Scientist: The target is structural protein P5 from Rikenellaceae: MSRGLDNNNPGNIRRSKVNYKGELHPSNDAAFKQFTSIEWGYRAMFILLDVYQRKYGLNTLRGMISRYAPPVENATDAYVHAVSDMTGIYPDEIIDTRDESTMVPMVAAMSRVENGVAASLADVRRGWALTGFDV

The starting nanobody, numbered sequentially along its chain, is: QVQLVESGGGLVQAGGSLRLSCVVSGSVTDVKAMGWYRQAPGKQRELVAAIFSSGFIHYVDSVKGRFTISKDNAKKTVYLQMNSLKPEDTADYFCNLSLTHLEEGEVWGQGTQVTVSS

This is the structural model for those sequences.
């Protein structure tokens, strides 16, 4: 399994002062957070991207991926193209991080880039359910 | 210091094949992705293919099924096998190495010219 999947952290979210529900303390990984189970790791990705929109005004796939990945042209550009191709979301299309039909495919695609294997949609959807964003 | 040296470009007839190589020299840590870009005269540089440290590979639509990116970690080399070449593939091809995490870092090679004649 990839490092991200071993940590139940499919988004490879780095250690920080920000704590997410389901996070293990301490993480057994020196650089990355670790979660109790994979669905908590997916939930953390949805929450992180929602913060990007609410706090930083990032409203596009390109904007979110550019902040999520280090600002390195090849890796960021390739990541944006990959997620766009997998989801059908154009890089500069306005998206809503509270829309399940948009964000579940986006997070699943990001998980595939980060871990090299397809995400379980069931696990991704369980992570979405844990956000509480549904009405 | 990290350097990238591309090779394998040249002139080829449409339908032909070329294999590009990109050799990485110097000390390299925390690689996120390696990839190939191309730039035709008067056009913007565009992504062709990338291979992430996770093993995930991405191709742009125009080259899917024709080009294959691969790497040899022991030789510190990334390859682009280009099959079924078309005149629109004519461009300068550049290797790129992207470093991970908190440090901004890209390394570009000097490029290698690919010319596809009809």
């Amino acid at each position: 399994m990839s490092r991200g999947l071993d940590n139940n952290n499919p988004g490879n979210i780095r250690r920080s002062k920000v704590n997410y529900k389901g996070e293990l303390h301490p993480s057994n990984d020196a650089a990355f957070k670790q979660f109790t189970s994979i669905e908590w790791g997916y939930r953390a990705m949805f929450i992180l991207l929602d913060v990007y929109q609410r706090k930083y005004g990032l409203n596009t796939l390109r904007g979110m991926i550019s902040r999520y990945a280090p600002p390195v042209e090849n890796a960021t550009d390739a990541y944006v193209h990959a997620v766009s191709d997998m989801t059908g979301i154009y890089p500069d299309e306005i998206i809503d991080t509270r829309d399940e039909s948009t964000m579940v495919p986006m997070v699943a695609a990001m998980s595939r880039v980060e871990n090299g294997v397809a995400a379980s949609l069931a696990d991704v959807r369980r992570g979405w359910a844990l956000t509480g964003f549904d009405v | 210091q990290v350097q990238l040296v591309e090779s394998g470009g040249g002139l080829v007839q449409a339908g032909g094949s070329l294999r590009l190589s990109c050799v990485v020299s110097g000390s390299v840590t925390d690689v996120k992705a390696m990839g190939w870009y191309r730039q035709a005269p008067g056009k913007q540089r565009e992504l062709v293919a990338a291979i992430f440290s996770s093993g995930f590979i991405h191709y742009v639509d125009s080259v899917k099924g024709r080009f294959t990116i691969s790497k040899d970690n022991a030789k510190k080399t990334v390859y682009l096998q280009m099959n079924s070449l078309k005149p629109e593939d004519t461009a300068d091809y550049f290797c790129n190495l992207s470093l991970t995490h908190l440090e901004e870092g890209e390394v570009w090679g000097q490029g290698t010219q690919v010319t596809v004649s009809s």

Colleague: All the structures and changes in binding discussed here are computed predictions, not measurements.

Scientist: The first step is H101E, in the binder's CDR3. What happens?

Colleague: It gives a predicted loss. H101 only grazes the target's R14, and although glutamate might seem a natural partner for arginine, the variant has no reliable pose. So faint a contact doesn't explain the result. The starting design stays.

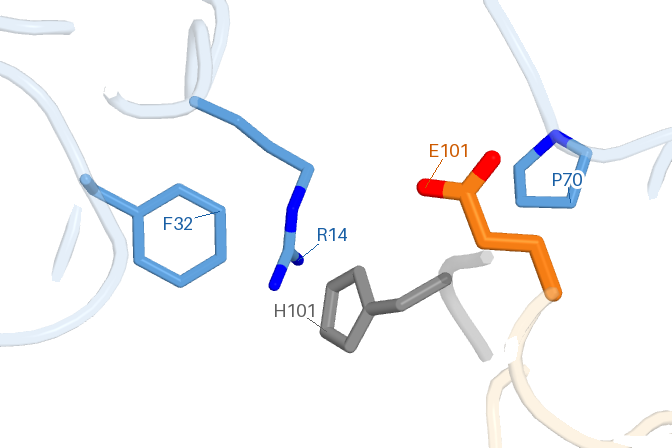
H101E laid onto the earlier design's pose near the target's R14, F32 and P70, with the old side chain gray, the new one orange and target residues blue. Here and below, any dashes link polar atoms that lie close in one sampled model; the text goes by what most predictions agree on, which may be fewer bonds.

Scientist: What about F56V, in CDR2?

Colleague: The modelled interaction gets weaker. F56 lies against the target's A82, M86, R112 and V113, and with valine the binder can't be placed with confidence. Valine is hydrophobic too, but probably too short to span that patch. F56 stays.

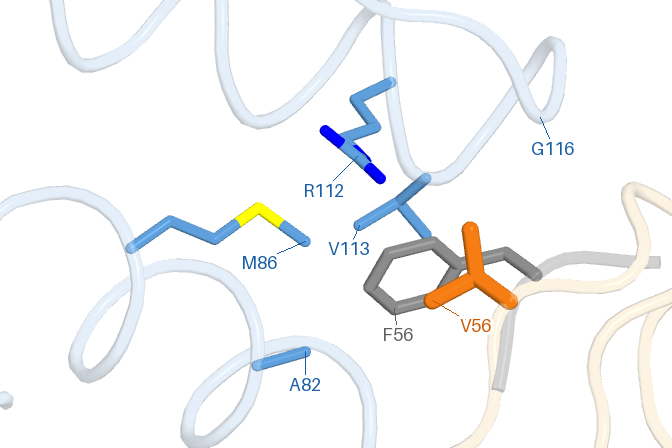
F56V beside the target's A82, M86, R112 and V113.

Scientist: And shortening a CDR3 acid, with E106D?

Colleague: Predicted binding is essentially unchanged. E106 rests on the target's V72 and hydrogen bonds to the backbone of N74, while sitting near the like charge of E73. Aspartate instead packs against N74 and hydrogen bonds to it. That looks like an even trade, and E106 is retained.

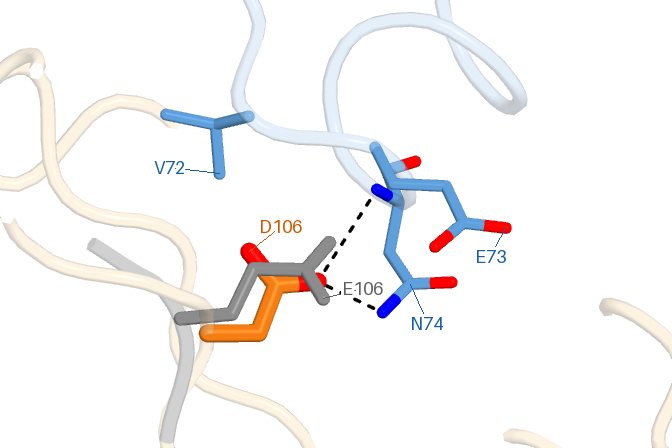
E106D with the target's V72, E73 and N74.

Scientist: How does S54Y fare, in CDR2?

Colleague: It brings a predicted loss. S54 hydrogen bonds to the backbone of the target's V113 and nestles against N115. The tyrosine variant has no dependable pose. Tyrosine also has a hydroxyl, but at the far end of a bulky ring, where it presumably can't do the same job. Serine stays.

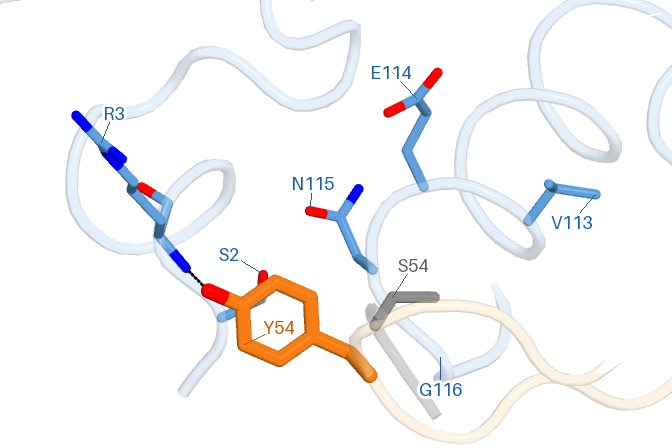
S54Y near the target's V113, E114, N115 and G116.

Scientist: The next step pairs two CDR3 mutations, E104H and G105R. What do they do?

Colleague: Together they give a predicted gain. E104 only brushes the target's P71, whereas H104 packs against P70. Position 105 skims V72 as either glycine or arginine, and the binder's E106 loses its hydrogen bond to the target's N74 backbone. The new proline contact may help, as may a less negative loop near the target's E73, but neither mutation can be credited alone. Both enter the best design so far.

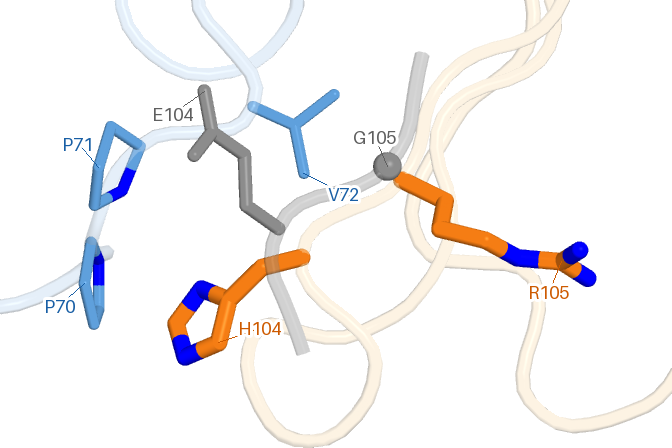
E104H and G105R alongside the target's P70, P71 and V72.

Scientist: What does K32F do, in CDR1?

Colleague: The modelled interaction gets stronger. K32 forms a salt bridge with the target's E114, and phenylalanine gives that up to pack against P70, A75 and Y79. A salt bridge near the surface competes with water, so covering these largely nonpolar side chains with a ring is plausibly worth more. F32 is carried forward.

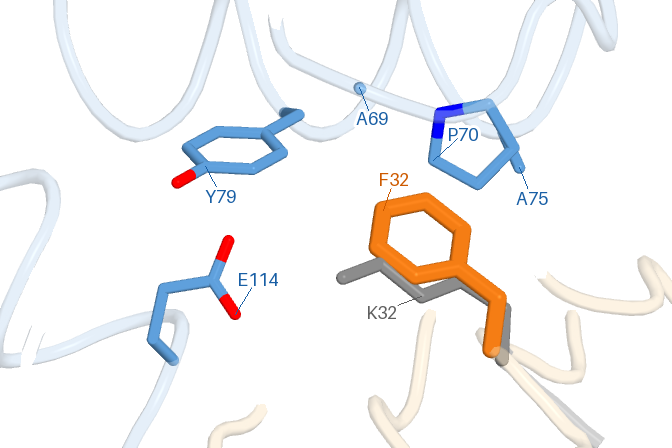
K32F among the target's P70, A75, Y79 and E114.

Scientist: And F52Y, which adds a hydroxyl in CDR2?

Colleague: That is a large predicted loss. F52 sits against the target's A78, Y79 and V113, and no trustworthy pose emerges with tyrosine. The patch is probably snug and nonpolar, with little room for a hydroxyl or no partner for it. F52 remains.

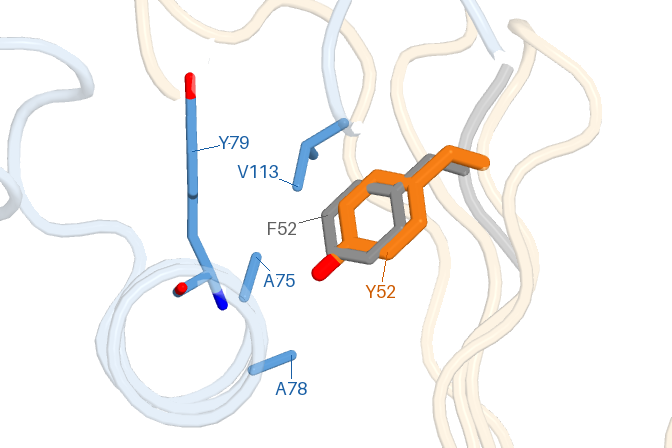
F52Y with the target's A75, A78, Y79 and V113.

Scientist: Back in CDR3, what comes of L99T?

Colleague: A predicted gain. Leucine and threonine both make only glancing contact with the target's P70 and V72, so the contacts don't account for it. A smaller, beta-branched residue might influence the loop's shape, but that is conjecture. T99 joins the best design so far.

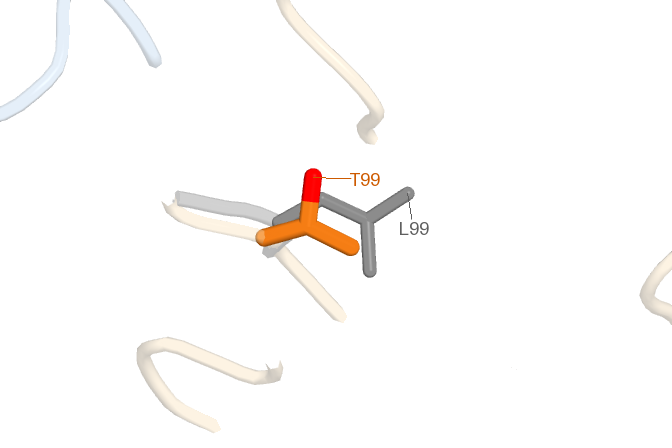
L99T, with no target residue close enough to be drawn.

Scientist: And S98A, right beside it?

Colleague: It strengthens the modelled interaction. Serine and alanine both pack against the target's V72, while the backbone of the binder's T100 loses a hydrogen bond to the target's R14. S98 bonds to the target's A75 backbone in the starting design, but no longer does by this step. Removing an idle hydroxyl beside a valine could be favorable, though the contacts themselves show no improvement. A98 is kept.

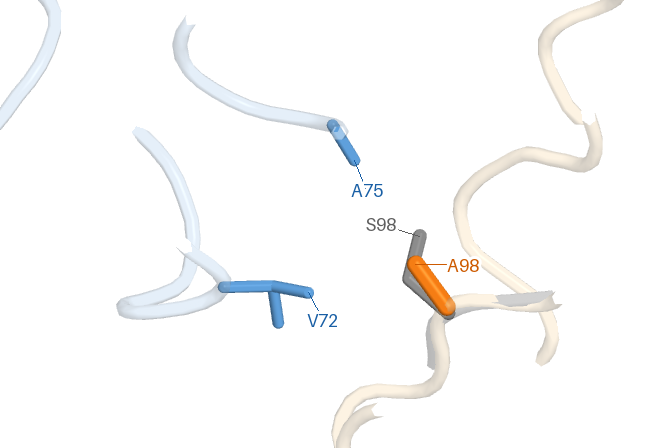
S98A next to the target's V72 and A75.

Scientist: What happens with F56N?

Colleague: The modelled interaction becomes much weaker, and the binder's position is uncertain. The phenylalanine ring covers the target's A82, M86, R112 and V113, while asparagine is both smaller and polar. Taken with valine, this suggests the site needs a broad hydrophobic surface. The mutation is dropped.

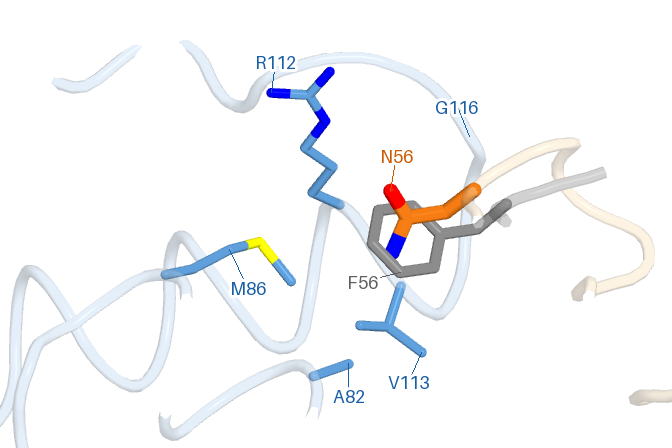
F56N facing the target's A82, M86, R112 and V113.

Scientist: How about A50W, in CDR2?

Colleague: It causes a large predicted loss. A50 scarcely reaches the target's A78, whereas tryptophan presses against N74, A75 and A78. More contact need not mean a better fit: the big ring may crowd this helix and disturb how neighboring binder residues sit on it. Alanine stays.

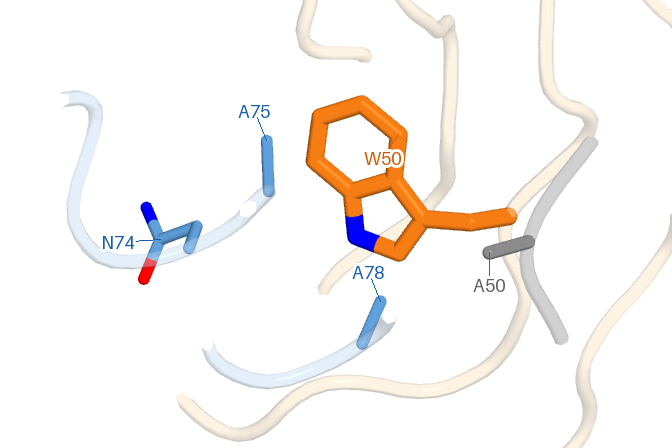
A50W against the target's N74, A75 and A78.

Scientist: What is the effect of T100N, in CDR3?

Colleague: The predicted interaction holds about level. T100 packs against the target's P70, while asparagine only brushes P70 and R14. Elsewhere, the binder's D30 gains a salt bridge with that arginine, which may offset the looser packing. The best design so far keeps T100.

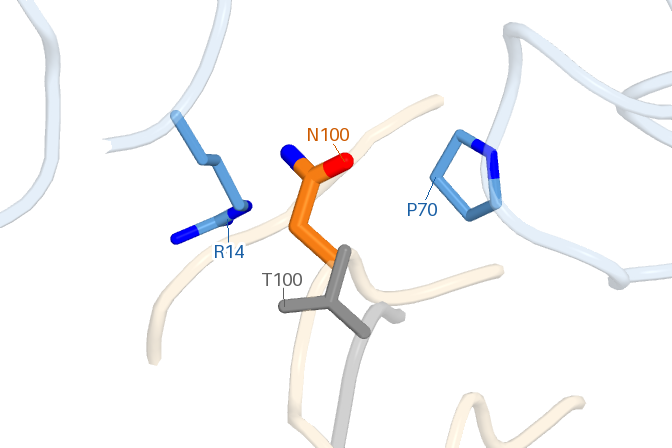
T100N near the target's R14 and P70.

Scientist: And S54N?

Colleague: A large predicted loss, with no convincing pose. Serine fits against the target's N115 while bonding to the V113 backbone. Asparagine can form hydrogen bonds too, but it is longer and places its polar groups differently. Like tyrosine, it may simply be too big here. S54 is retained.

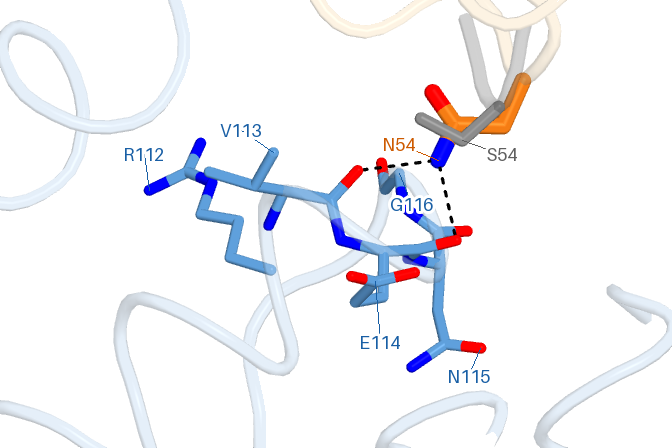
S54N beside the target's V113, E114 and N115.

Scientist: Position 104 changes again in the next step, with H104P. What is the result?

Colleague: The modelled interaction grows stronger. By now H104 has no consistent contact with the target, whereas proline packs against its P71. Elsewhere, the binder's F32 adds a contact with the target's V72, H101 hydrogen bonds to the target's R14, and framework K64 regains its salt bridge with the target's D85. Proline restricts the backbone, so it may steady CDR3 and help the whole binder settle. P104 goes into the best design so far.

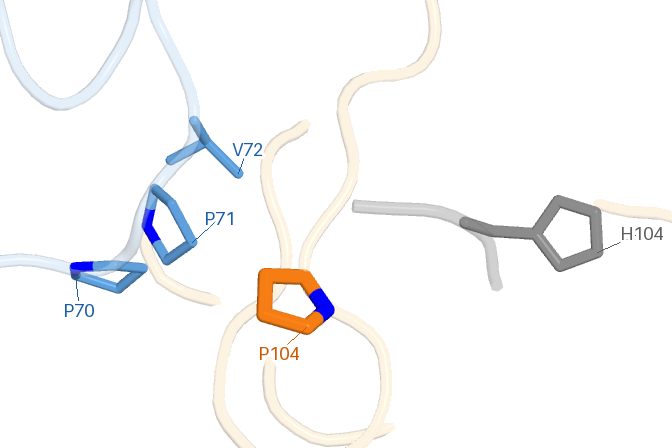
H104P with the old binder laid onto the new pose, by the target's P70, P71 and V72.

Scientist: What about F52L?

Colleague: The predicted loss is large, and the variant can't be positioned reliably. Leucine preserves the hydrophobic character, but lacks the flat ring that meets the target's A78, Y79 and V113. Since tyrosine also fares badly, the site seems to demand both phenylalanine's shape and its nonpolar edge. F52 stays.

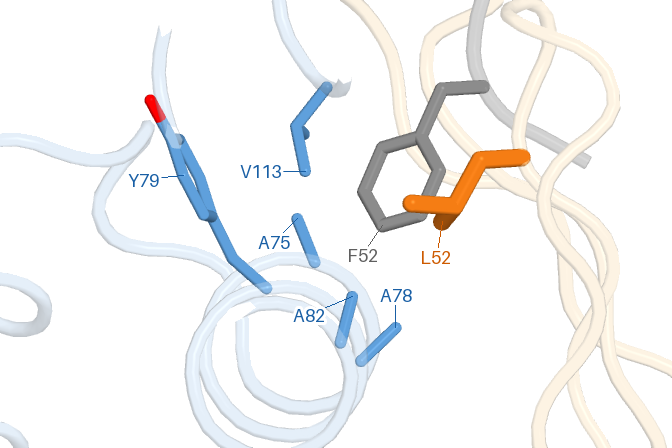
F52L among the target's A78, Y79, A82 and V113.

Scientist: And S54N again, now with P104 in place?

Colleague: Once more the modelled interaction is much weaker, with no credible pose. The change in CDR3 doesn't compensate, which suggests a local need for serine's close fit at the target's V113 and N115. Serine is kept.

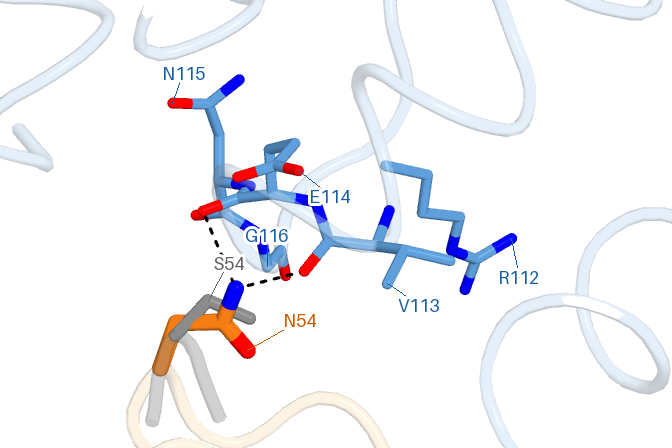
S54N near the target's R112, V113, N115 and G116.

Scientist: What does F56D give?

Colleague: A large predicted loss, and an unresolved pose. Aspartate could in principle pair with the target's R112, but it removes the ring that also covers A82, M86 and V113. Putting a short, charged side chain against those residues is probably costly. F56 remains.

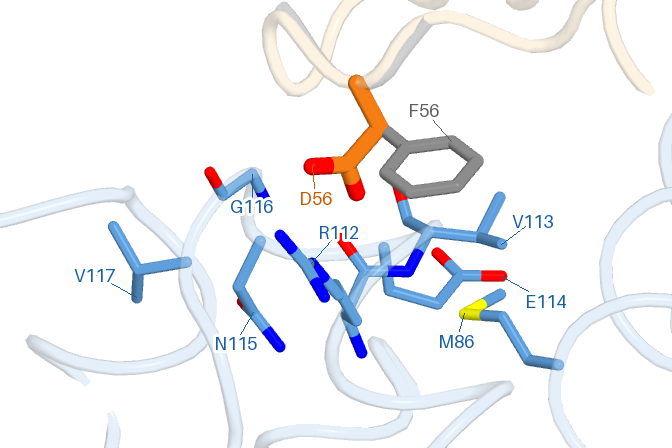
F56D laid onto the earlier design's pose, near the target's M86, R112 and V113.

Scientist: And T100S?

Colleague: There is no appreciable predicted change. Serine packs against the target's P70 as threonine does, so the extra methyl group appears to matter little. T100 is left in place.

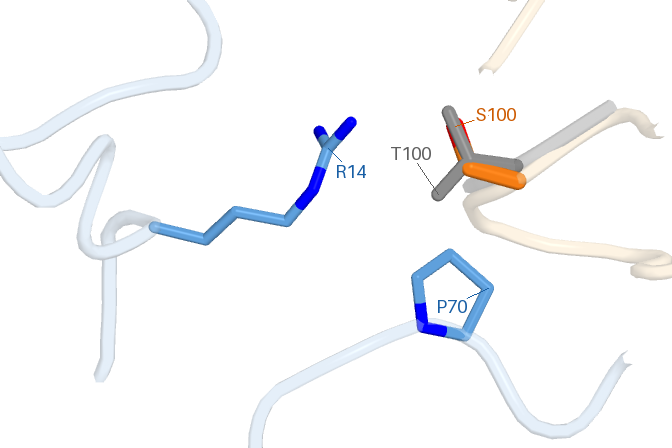
T100S with the target's R14 and P70.

Scientist: Which design comes out best overall?

Colleague: The one reached with H104P. Relative to the start it carries K32F, S98A, L99T, E104P and G105R, which amount to a large predicted gain, with a confidently modelled interface. Its sequence is: QVQLVESGGGLVQAGGSLRLSCVVSGSVTDVFAMGWYRQAPGKQRELVAAIFSSGFIHYVDSVKGRFTISKDNAKKTVYLQMNSLKPEDTADYFCNLATTHLEPREVWGQGTQVTVSS

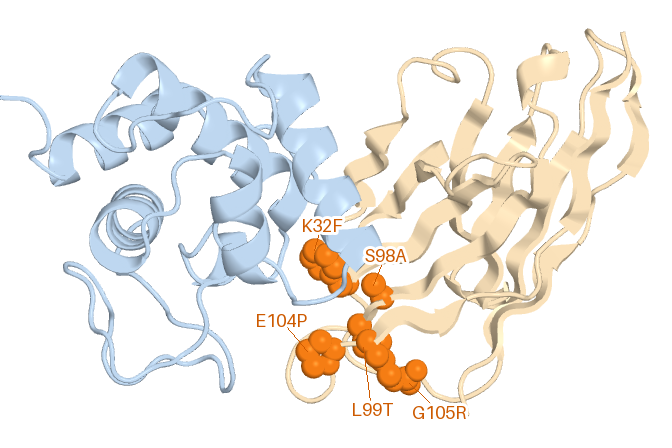
The whole final complex, with the target pale blue, the binder pale orange and the side chains that differ from the start as orange spheres.

Scientist: So what does this target want from a binder?

Colleague: The predictions favor phenylalanines on its nonpolar patches. The binder's F32 covers the target's P70, V72, A75 and Y79, F52 meets A78, Y79 and V113, and F56 spans A82, M86, R112 and V113. Beside these rings, they favor a small serine at binder position 54, bonded to the target's V113 backbone.

In CDR3, they favor alanine at 98 against the target's V72, proline at 104 against P71, and histidine at 101 by R14. Threonine at 99 is preferred to leucine for unclear reasons, and R105 is never assessed alone. Position 100 tolerates threonine, serine or asparagine, and 106 either acid, with E106 ultimately bonding to the target's backbone from E73 to A75. The binder's Y37 and W108 on the target's N74, L47 on A78, and H58 and K64 at D85 support the modelled interface, though none is varied.

The changes to avoid, by these predictions, are smaller or more polar replacements for F52 and F56, larger residues at 54, tryptophan at 50 and glutamate at 101. Overall, they favor a close nonpolar fit over added bulk or a seemingly convenient charge pair.